# Mutations in a minibinder against a bacterial pyridoxamine 5'-phosphate oxidase domain protein

The binder covered a surface of strands, loops and helices on a bacterial pyridoxamine 5'-phosphate oxidase N-terminal domain-containing protein. The 66-residue starting design laid its second helix against a helical stretch of this target and its C-terminal loop along a strand, while its N-terminus reached a charged patch nearby.

Target sequence: MDYTVNSSGASITPLAALPFAPLGGQPGFDAEALDSFLADTRIATFTYVRKDGRPNAAPLWYTYRDGVMLFVVSTGSDKHRALQRDDRVCVSVQDERPPYRAVIVDGRVELVDLGTDGTLSKAMAVKYFGKLGAAEYDKISAADREATGQTLIRLVPERVKGFDNTKAINKALLGFVRLRDRLPIPRRWL

Starting binder sequence: DDEETDAEFLAKQRRYQRAVKAFSEAAARHERRGGDPKDDPEFMAALREFLRASFALFFDPVRKRR

Predicted starting complex, target first:
């Protein structure tokens, strides 16, 4: 299955093809940096619309293919049901340690029934857990997939914004921070 | 149709925090013992609980109904 092409054969616009809106006067991402950042192993903050119309944000695993963010959830899960009601989303991915970077995407989603097809879910497990972890994880994921089926969520982006602080930081300081993290100095002496 | 409560989400987060700590400790003990991780029952049990907790928190499975 081509996960970035809808049932009519049209491709979802890659995120790097959209104009990037820098936030807070910081430099934004160029296309290569954006693709590299999102392709890395990260956790998305997935914001969607509750039944009562208020926003909800939750962590969610994703994978990044051909410039498109893809999510897999159990069919009938809270997010699946909410997205059937209202397909508007905001997805954020960020660094947890300096120098901070963030990519924020406003958009809508497309939902695709995967049934019991585990191909994408298995690939995502290798991404987050490696081979050993993925083999053990598949026992859990396969049972869920067989019980409920799985739904693919494809992010259809409308706006991409954020910041990349690595371009603003002093190169010598960045080098010092990276070297400090590699030294075998007991934490109590830092 | 109901929605996940704050208490239900917090329970998943606490389970994950415990599982990460236990897996980190088990991994350290495994590293000292050596050998194939698959043959270390303490390591494998901690790995499995970490994976279960991770699945509950980061995948969005169907919740049991209240």
């Amino acid at each position: 299955m081509d996960y970035t092409v809808n049932s009519s054969g049209a491709s979802i616009t890659p995120l790097a093809a959209l104009p990037f809106a820098p936030l807070g006067g910081q430099p934004g991402f160029d296309a290569e940096a954006l693709d590299s950042f999102l392709a890395d192993t990260r956790i998305a903050t997935f914001t969607y619309v509750r039944k009562d119309g208020r926003p909800n944000a939750a962590p969610l695993w994703y994978t990044y293919r051909d410039g498109v963010m893809l999510f897999v959830v159990s069919t009938g899960s809270d997010k699946h049901r909410a997205l059937q009601r209202d397909d508007r989303v905001c997805v954020s991915v960020q660094d947890e340690r300096p120098p901070y970077r963030a990519v924020i995407v406003d958009g809508r989603v497309e939902l695709v029934d995967l049934g019991t097809d585990g191909t994408l879910s298995k690939a995502m497990a290798v991404k987050y857990f490696g081979k050993l972890g993925a083999a053990e994880y598949d026992k859990i994921s396969a049972a869920d997939r067989e019980a409920t089926g799985q739904t693919l969520i494809r992010l259809v982006p409308e706006r991409v914004k954020g910041f990349d602080n690595t371009k603003a930081i002093n190169k010598a300081l960045l080098g010092f921070v990276r070297l400090r993290d590699r030294l075998p100095i007991p934490r109590r002496w830092l | 149709d109901d929605e996940e409560t704050d208490a239900e989400f917090l329970a998943k987060q606490r389970r994950y925090q415990r599982a990460v700590k236990a897996f980190s400790e088990a991994a350290a003990r495994h590293e000292r013992r050596g050998g194939d991780p698959k043959d270390d029952p303490e390591f494998m049990a901690a790995l499995r609980e970490f994976l279960r907790a991770s699945f509950a928190l980061f995948f969005d499975p169907v919740r049991k109904r209240r």

All structures and effects described here came from computational prediction, and none was measured. Each candidate was made from the best design so far and compared with it. Mutations always refer to the binder.

## The C-terminal loop

F59N/P61N was predicted to impair binding severely. Binder F59 had rested against target W61, V72, V73, S74 and Q150, whereas binder P61 only grazed the surface. The candidate could not be placed reliably on the target. Losing the aromatic ring or the proline's rigidity could each have contributed.

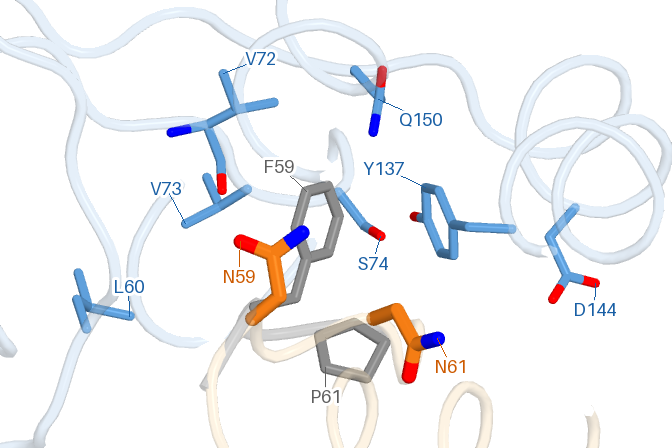
F59N/P61N near target V72, V73, S74 and Q150, with old side chains in gray, new ones in orange and target residues in blue. Only one of the repeated predictions is pictured each time, with dashes for its possible hydrogen bonds; the discussion ignores those that don't recur across predictions.

R52Y/D60W was also predicted to bind far more weakly, again without a trustworthy model of the complex. Binder R52 had lain against target I140. Binder D60 had formed a salt bridge with target K79 and hydrogen bonds with S74, S77 and the K79 backbone. A bulky, neutral tryptophan probably suited this polar site poorly, although its effect was not isolated.

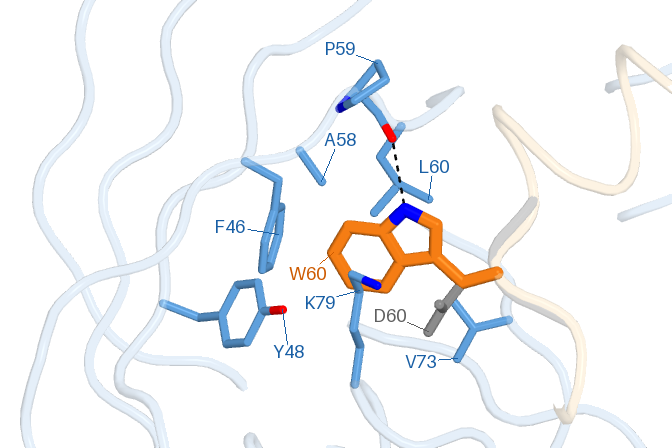
D60W with target P59, L60, V73 and K79.

R63V was predicted to destabilize the complex. The arginine had paired with target D78, despite lying near the positive R81, while valine made no lasting contact. Binder R65 took up the salt bridge, apparently without making good the loss.

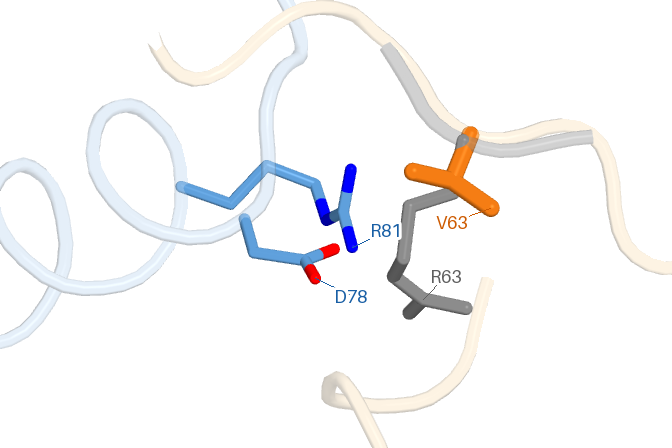
R63V with target D78 and R81.

F59H was predicted to bind more tightly and became the best design so far. Histidine still packed against target V72 and V73, and it added hydrogen bonds to the backbones of V72 and S74 and to the S74 side chain. The likely advantage was a flat ring that could also satisfy the polar groups along this strand.

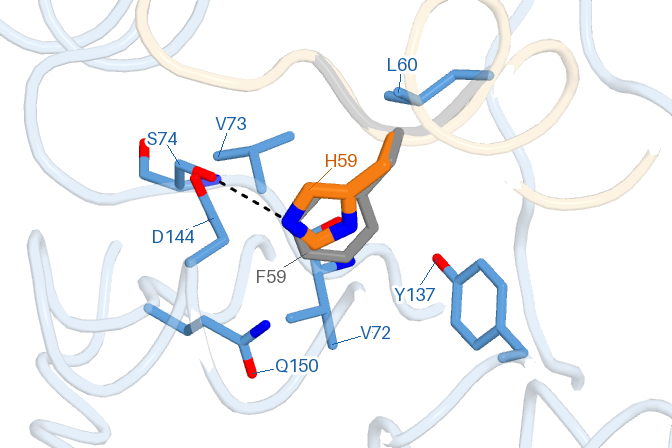
F59H with target V72, V73, S74 and Q150.

## Helix 2 and its neighboring contacts

F55R was predicted to stabilize the complex further and was carried forward with H59. The phenylalanine had packed against target Y137, I140 and D144. Arginine lay along Y137, S141 and D144, hydrogen-bonded to Y137 and formed a salt bridge with D144, while binder R48 and L51 gained contact with target I140. A long, positive side chain evidently complemented the acidic neighbor better than a nonpolar ring.

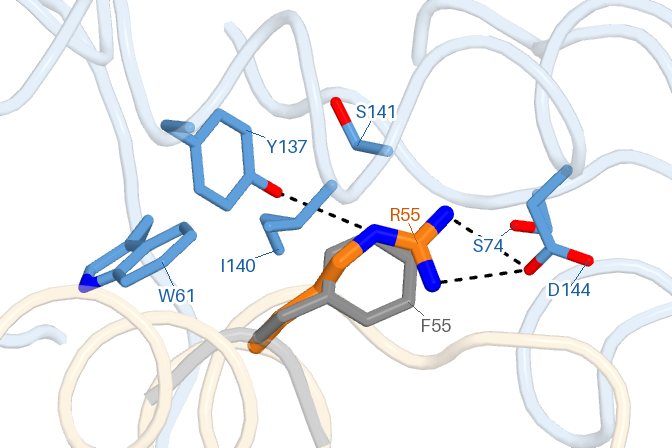
F55R with target Y137, I140, S141 and D144.

F9Y/V62I left predicted binding essentially unchanged and was not kept. In helix 1, binder F9 no longer had a persistent contact, and tyrosine only brushed target P59. Isoleucine met the same target residues as valine, G76 and T148.

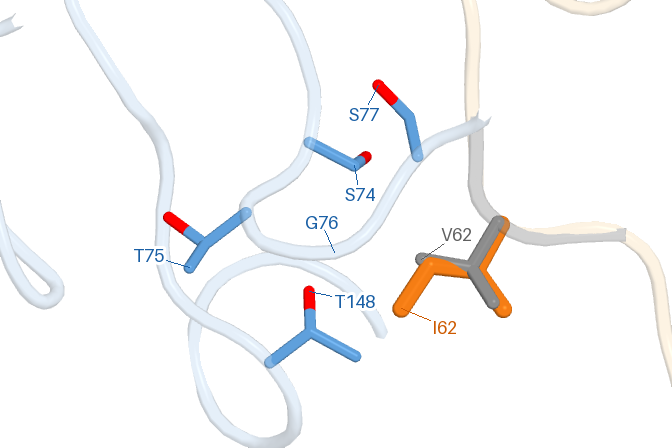
V62I with target G76 and T148.

For L51R/H59Y, the prediction was much weaker binding. Binder L51 had packed against target F129, E136, Y137 and I140. Arginine kept F129 and Y137 and reached G133, but lost the others, and binder K38 and L47 came away from target L132. Tyrosine still bonded to target S74 and added Q150, but lacked the bond to the V72 backbone. Either a charge in the nonpolar patch or the longer side chain at the strand could have been responsible.

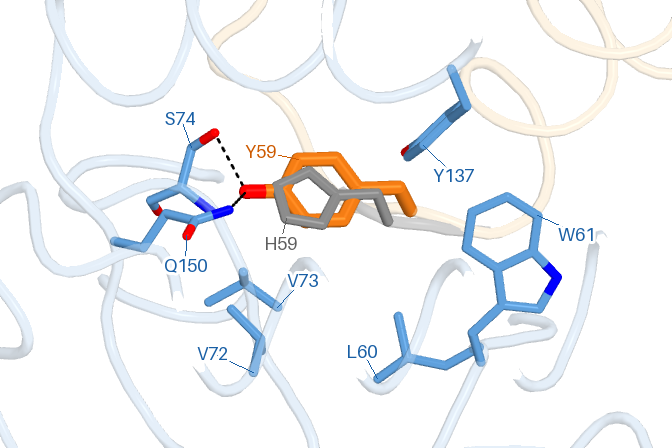
H59Y with target W61, V72, V73, S74 and Q150.

F58Q/P61N was predicted to destabilize the complex greatly. Binder F58 had covered target I43, P59 and W61. Glutamine hydrogen-bonded to the backbones of target P59 and W61 but lost I43, and binder S54 lost its contact with target W61. Asparagine, like the proline it replaced, made only glancing contact. Poorer nonpolar packing and a looser loop were both plausible causes.

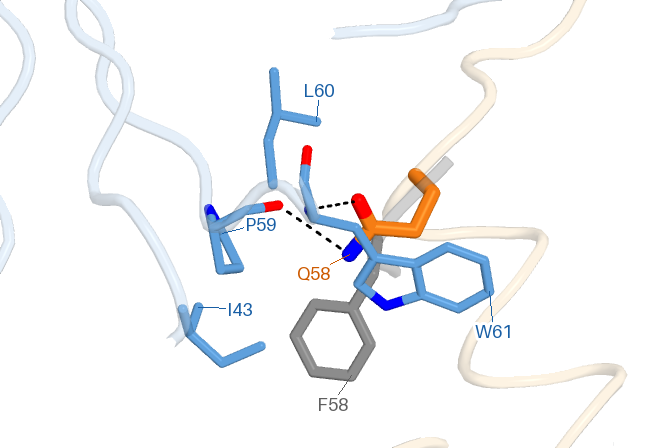
F58Q with target I43, P59, L60 and W61.

R32A/R55G was predicted to impair binding sharply. Binder position 32 had no stable contact with either side chain. Glycine at 55 gave up the bonds to target Y137 and D144, and binder H59 stopped packing against target V72 and V73. Glycine, which also tends to weaken helices, was the likelier cause, though it was not tested alone.

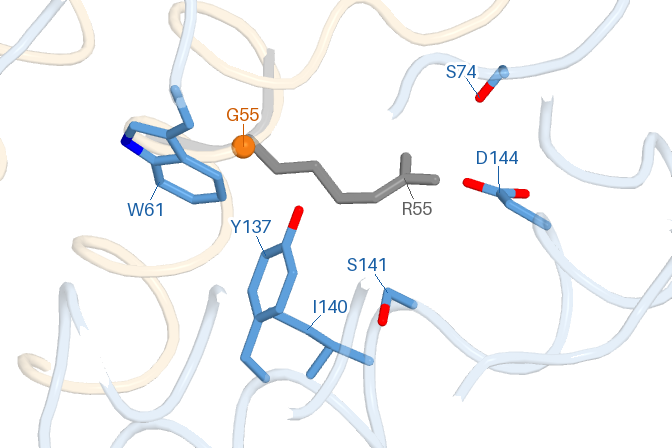
R55G with target Y137, S141 and D144.

## The target strand and its charged rim

With H59M/V62P, the binder was expected to bind far more weakly. Methionine touched target W61 and V73 but made none of histidine's hydrogen bonds. Proline kept target T148 and exchanged G76 for S74 and D144, while binder R55 lost its bond to target Y137. The missing polar contacts and an altered loop shape may both have mattered.

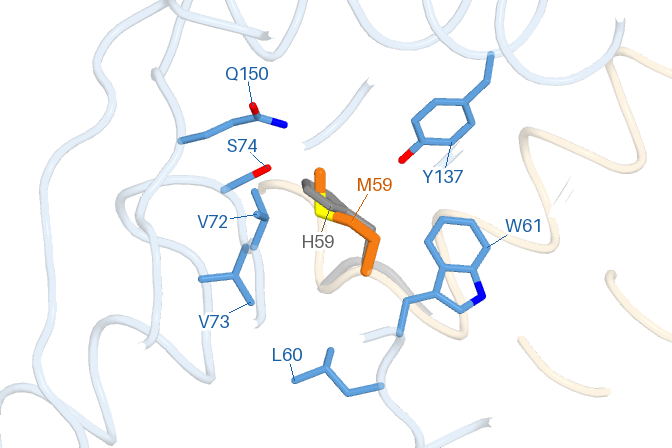
H59M with target W61, V72, V73 and S74.

V62I alone had no appreciable predicted effect, so valine stayed. Both side chains rested on target G76 and T148, suggesting that the site had room for an extra carbon but gained nothing from it.

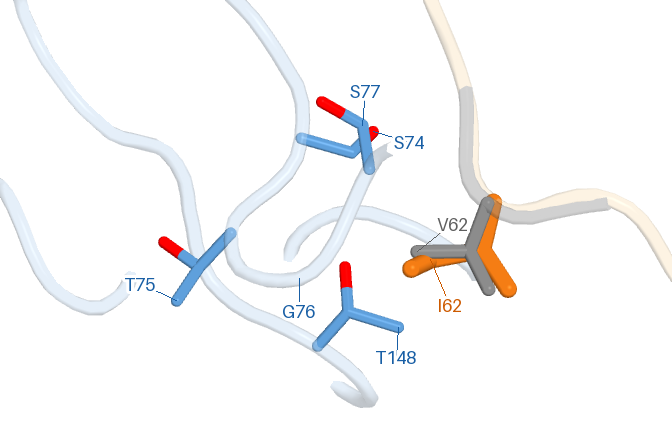
V62I with target S74, G76 and T148.

F58L, by itself, was predicted to weaken binding greatly. Leucine retained the packing on target I43, P59 and W61 and the backbone hydrogen bond to W61. The losses appeared elsewhere: binder R48 left target I140, and binder R55 and H59 lost their bonds to target Y137 and the V72 backbone, respectively. The larger, flat ring may have seated the end of helix 2 so that its neighbors could engage.

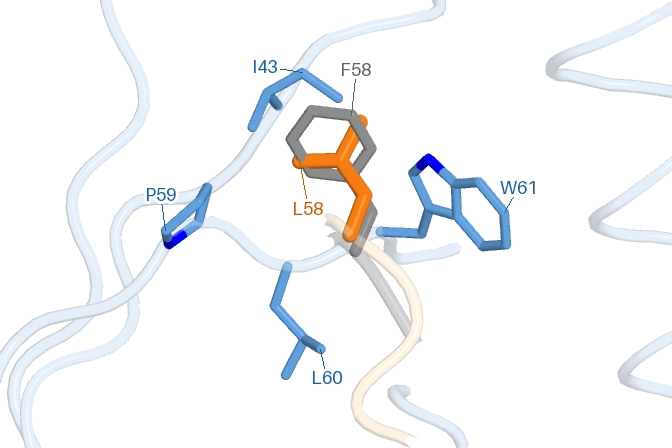
F58L with target I43, P59 and W61.

E3R/R63E was predicted to impair binding. Reversing the charge at binder position 3 replaced a salt bridge to target R50 with an encounter between positive side chains. Glutamate at 63 made no sustained contact, and binder R65 again paired with target D78. Both mutations opposed the local charge pattern, but their shares could not be separated.

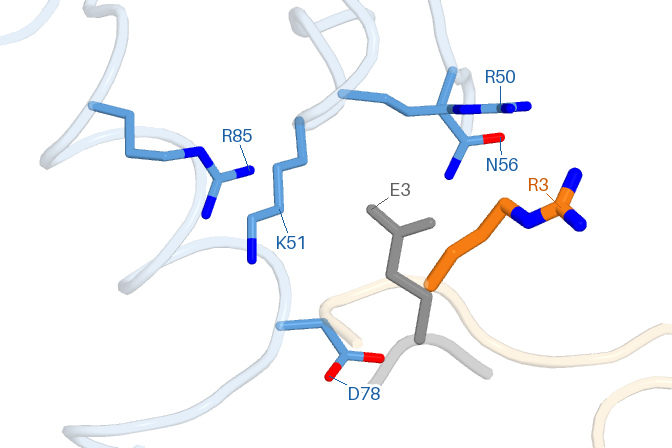
E3R with target R50, K51 and R85.

R55L/D60E was predicted to destabilize the complex markedly. Leucine packed against target W61 and Y137 but could not replace arginine's polar bonds. Glutamate kept the salt bridge to target K79, yet lost the hydrogen bond to S77 and approached the negative D78. Binder H59 also lost its bonds to target S74, which suggested that the loop had shifted.

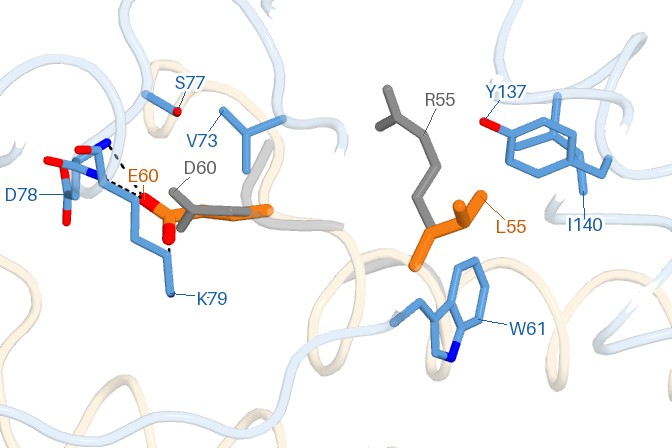
R55L/D60E with target W61, S77, D78, K79 and Y137.

## Helix 1 and the helix 2–loop junction

R18A made no real difference to predicted binding and was not retained. Neither arginine nor alanine engaged the target from this position in helix 1.

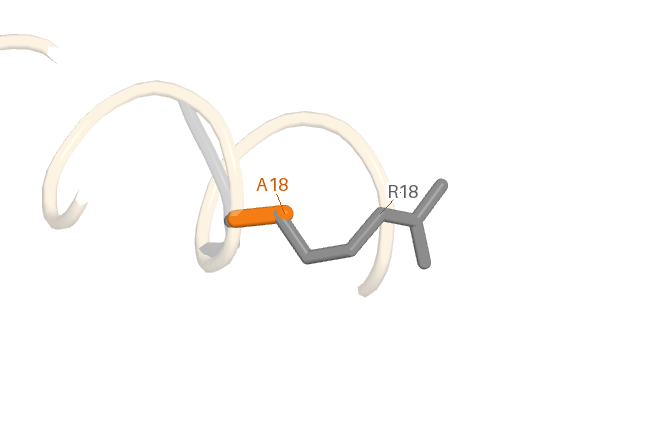
R18A, with no target residue close enough to be drawn.

R55K/H59G was predicted to bind much more weakly. Lysine preserved the salt bridge to target D144 and the packing on Y137, but not the hydrogen bond to Y137. Glycine only skimmed the strand that histidine had bonded to, and binder D60 stopped packing on target S77. A positive charge at 55 was therefore not enough to sustain this candidate.

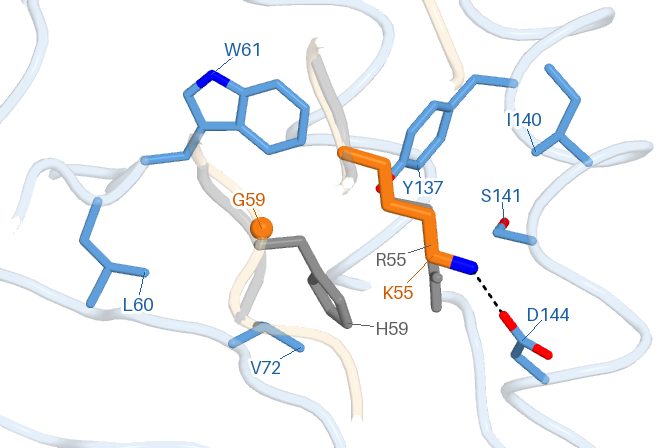
R55K/H59G with target W61, V72, Y137 and D144.

F9Y/Q13K was predicted to improve binding and was kept. Tyrosine again only brushed target P59, and neither glutamine nor lysine at binder position 13 made a lasting contact, so the contacts did not explain the gain. F9Y had been neutral alongside V62I, which hinted at a role for Q13K or the combination, but Q13K was never tried alone.

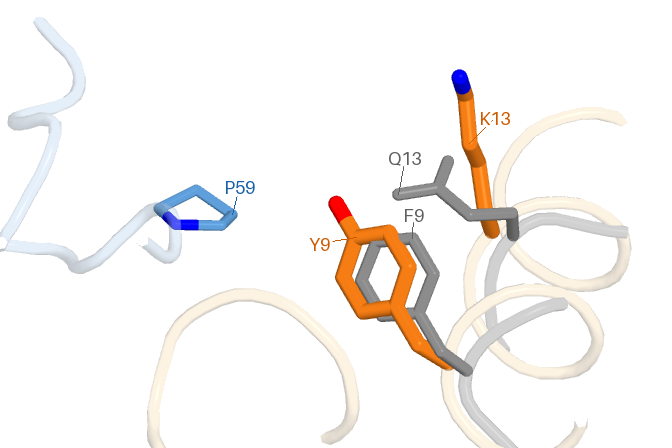
F9Y/Q13K with target P59.

## The interface as a whole

The best design overall carried F9Y/Q13K/F55R/F59H. It was predicted to bind far more tightly than the starting design, and its interface was modelled with confidence.

Final binder sequence: DDEETDAEYLAKKRRYQRAVKAFSEAAARHERRGGDPKDDPEFMAALREFLRASRALFHDPVRKRR

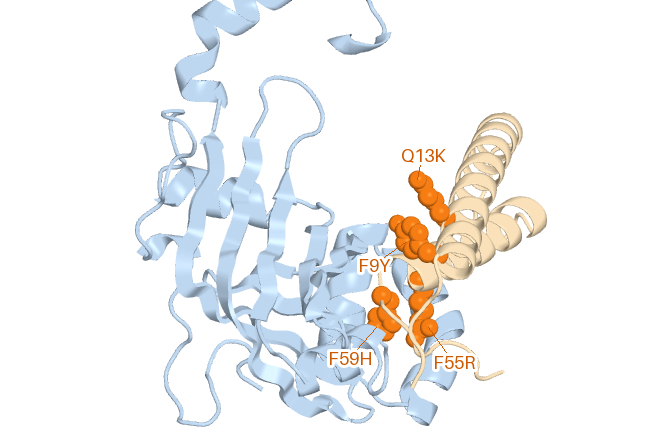
The final complex, with the target in pale blue, the binder in pale orange and the side chains that differ from the start as orange spheres.

The predictions favored a nonpolar center with closely matched polar contacts around it. The clearest preferences, each shown by a single mutation, were binder F58 on target I43, P59 and W61; binder H59 bonding to target V72 and S74; binder R55 against target Y137 and D144; and binder R63 beside target D78. These sites called for an aromatic ring at 58, a compact hydrogen-bonding ring at 59, and long, positive side chains at 55 and 63.

Paired mutations gave less certain support for a short acid at binder position 60 facing target S77 and K79, a leucine at 51 on target F129 and Y137, and an acid at 3 near target R50. Binder position 62 accepted valine or isoleucine, and position 18 tolerated alanine. The predictions argued against shrinking F58 even to leucine or removing the charge at 63 and, more tentatively, against glycine at 55 or 59, a larger side chain at 60 and the loss of binder P61.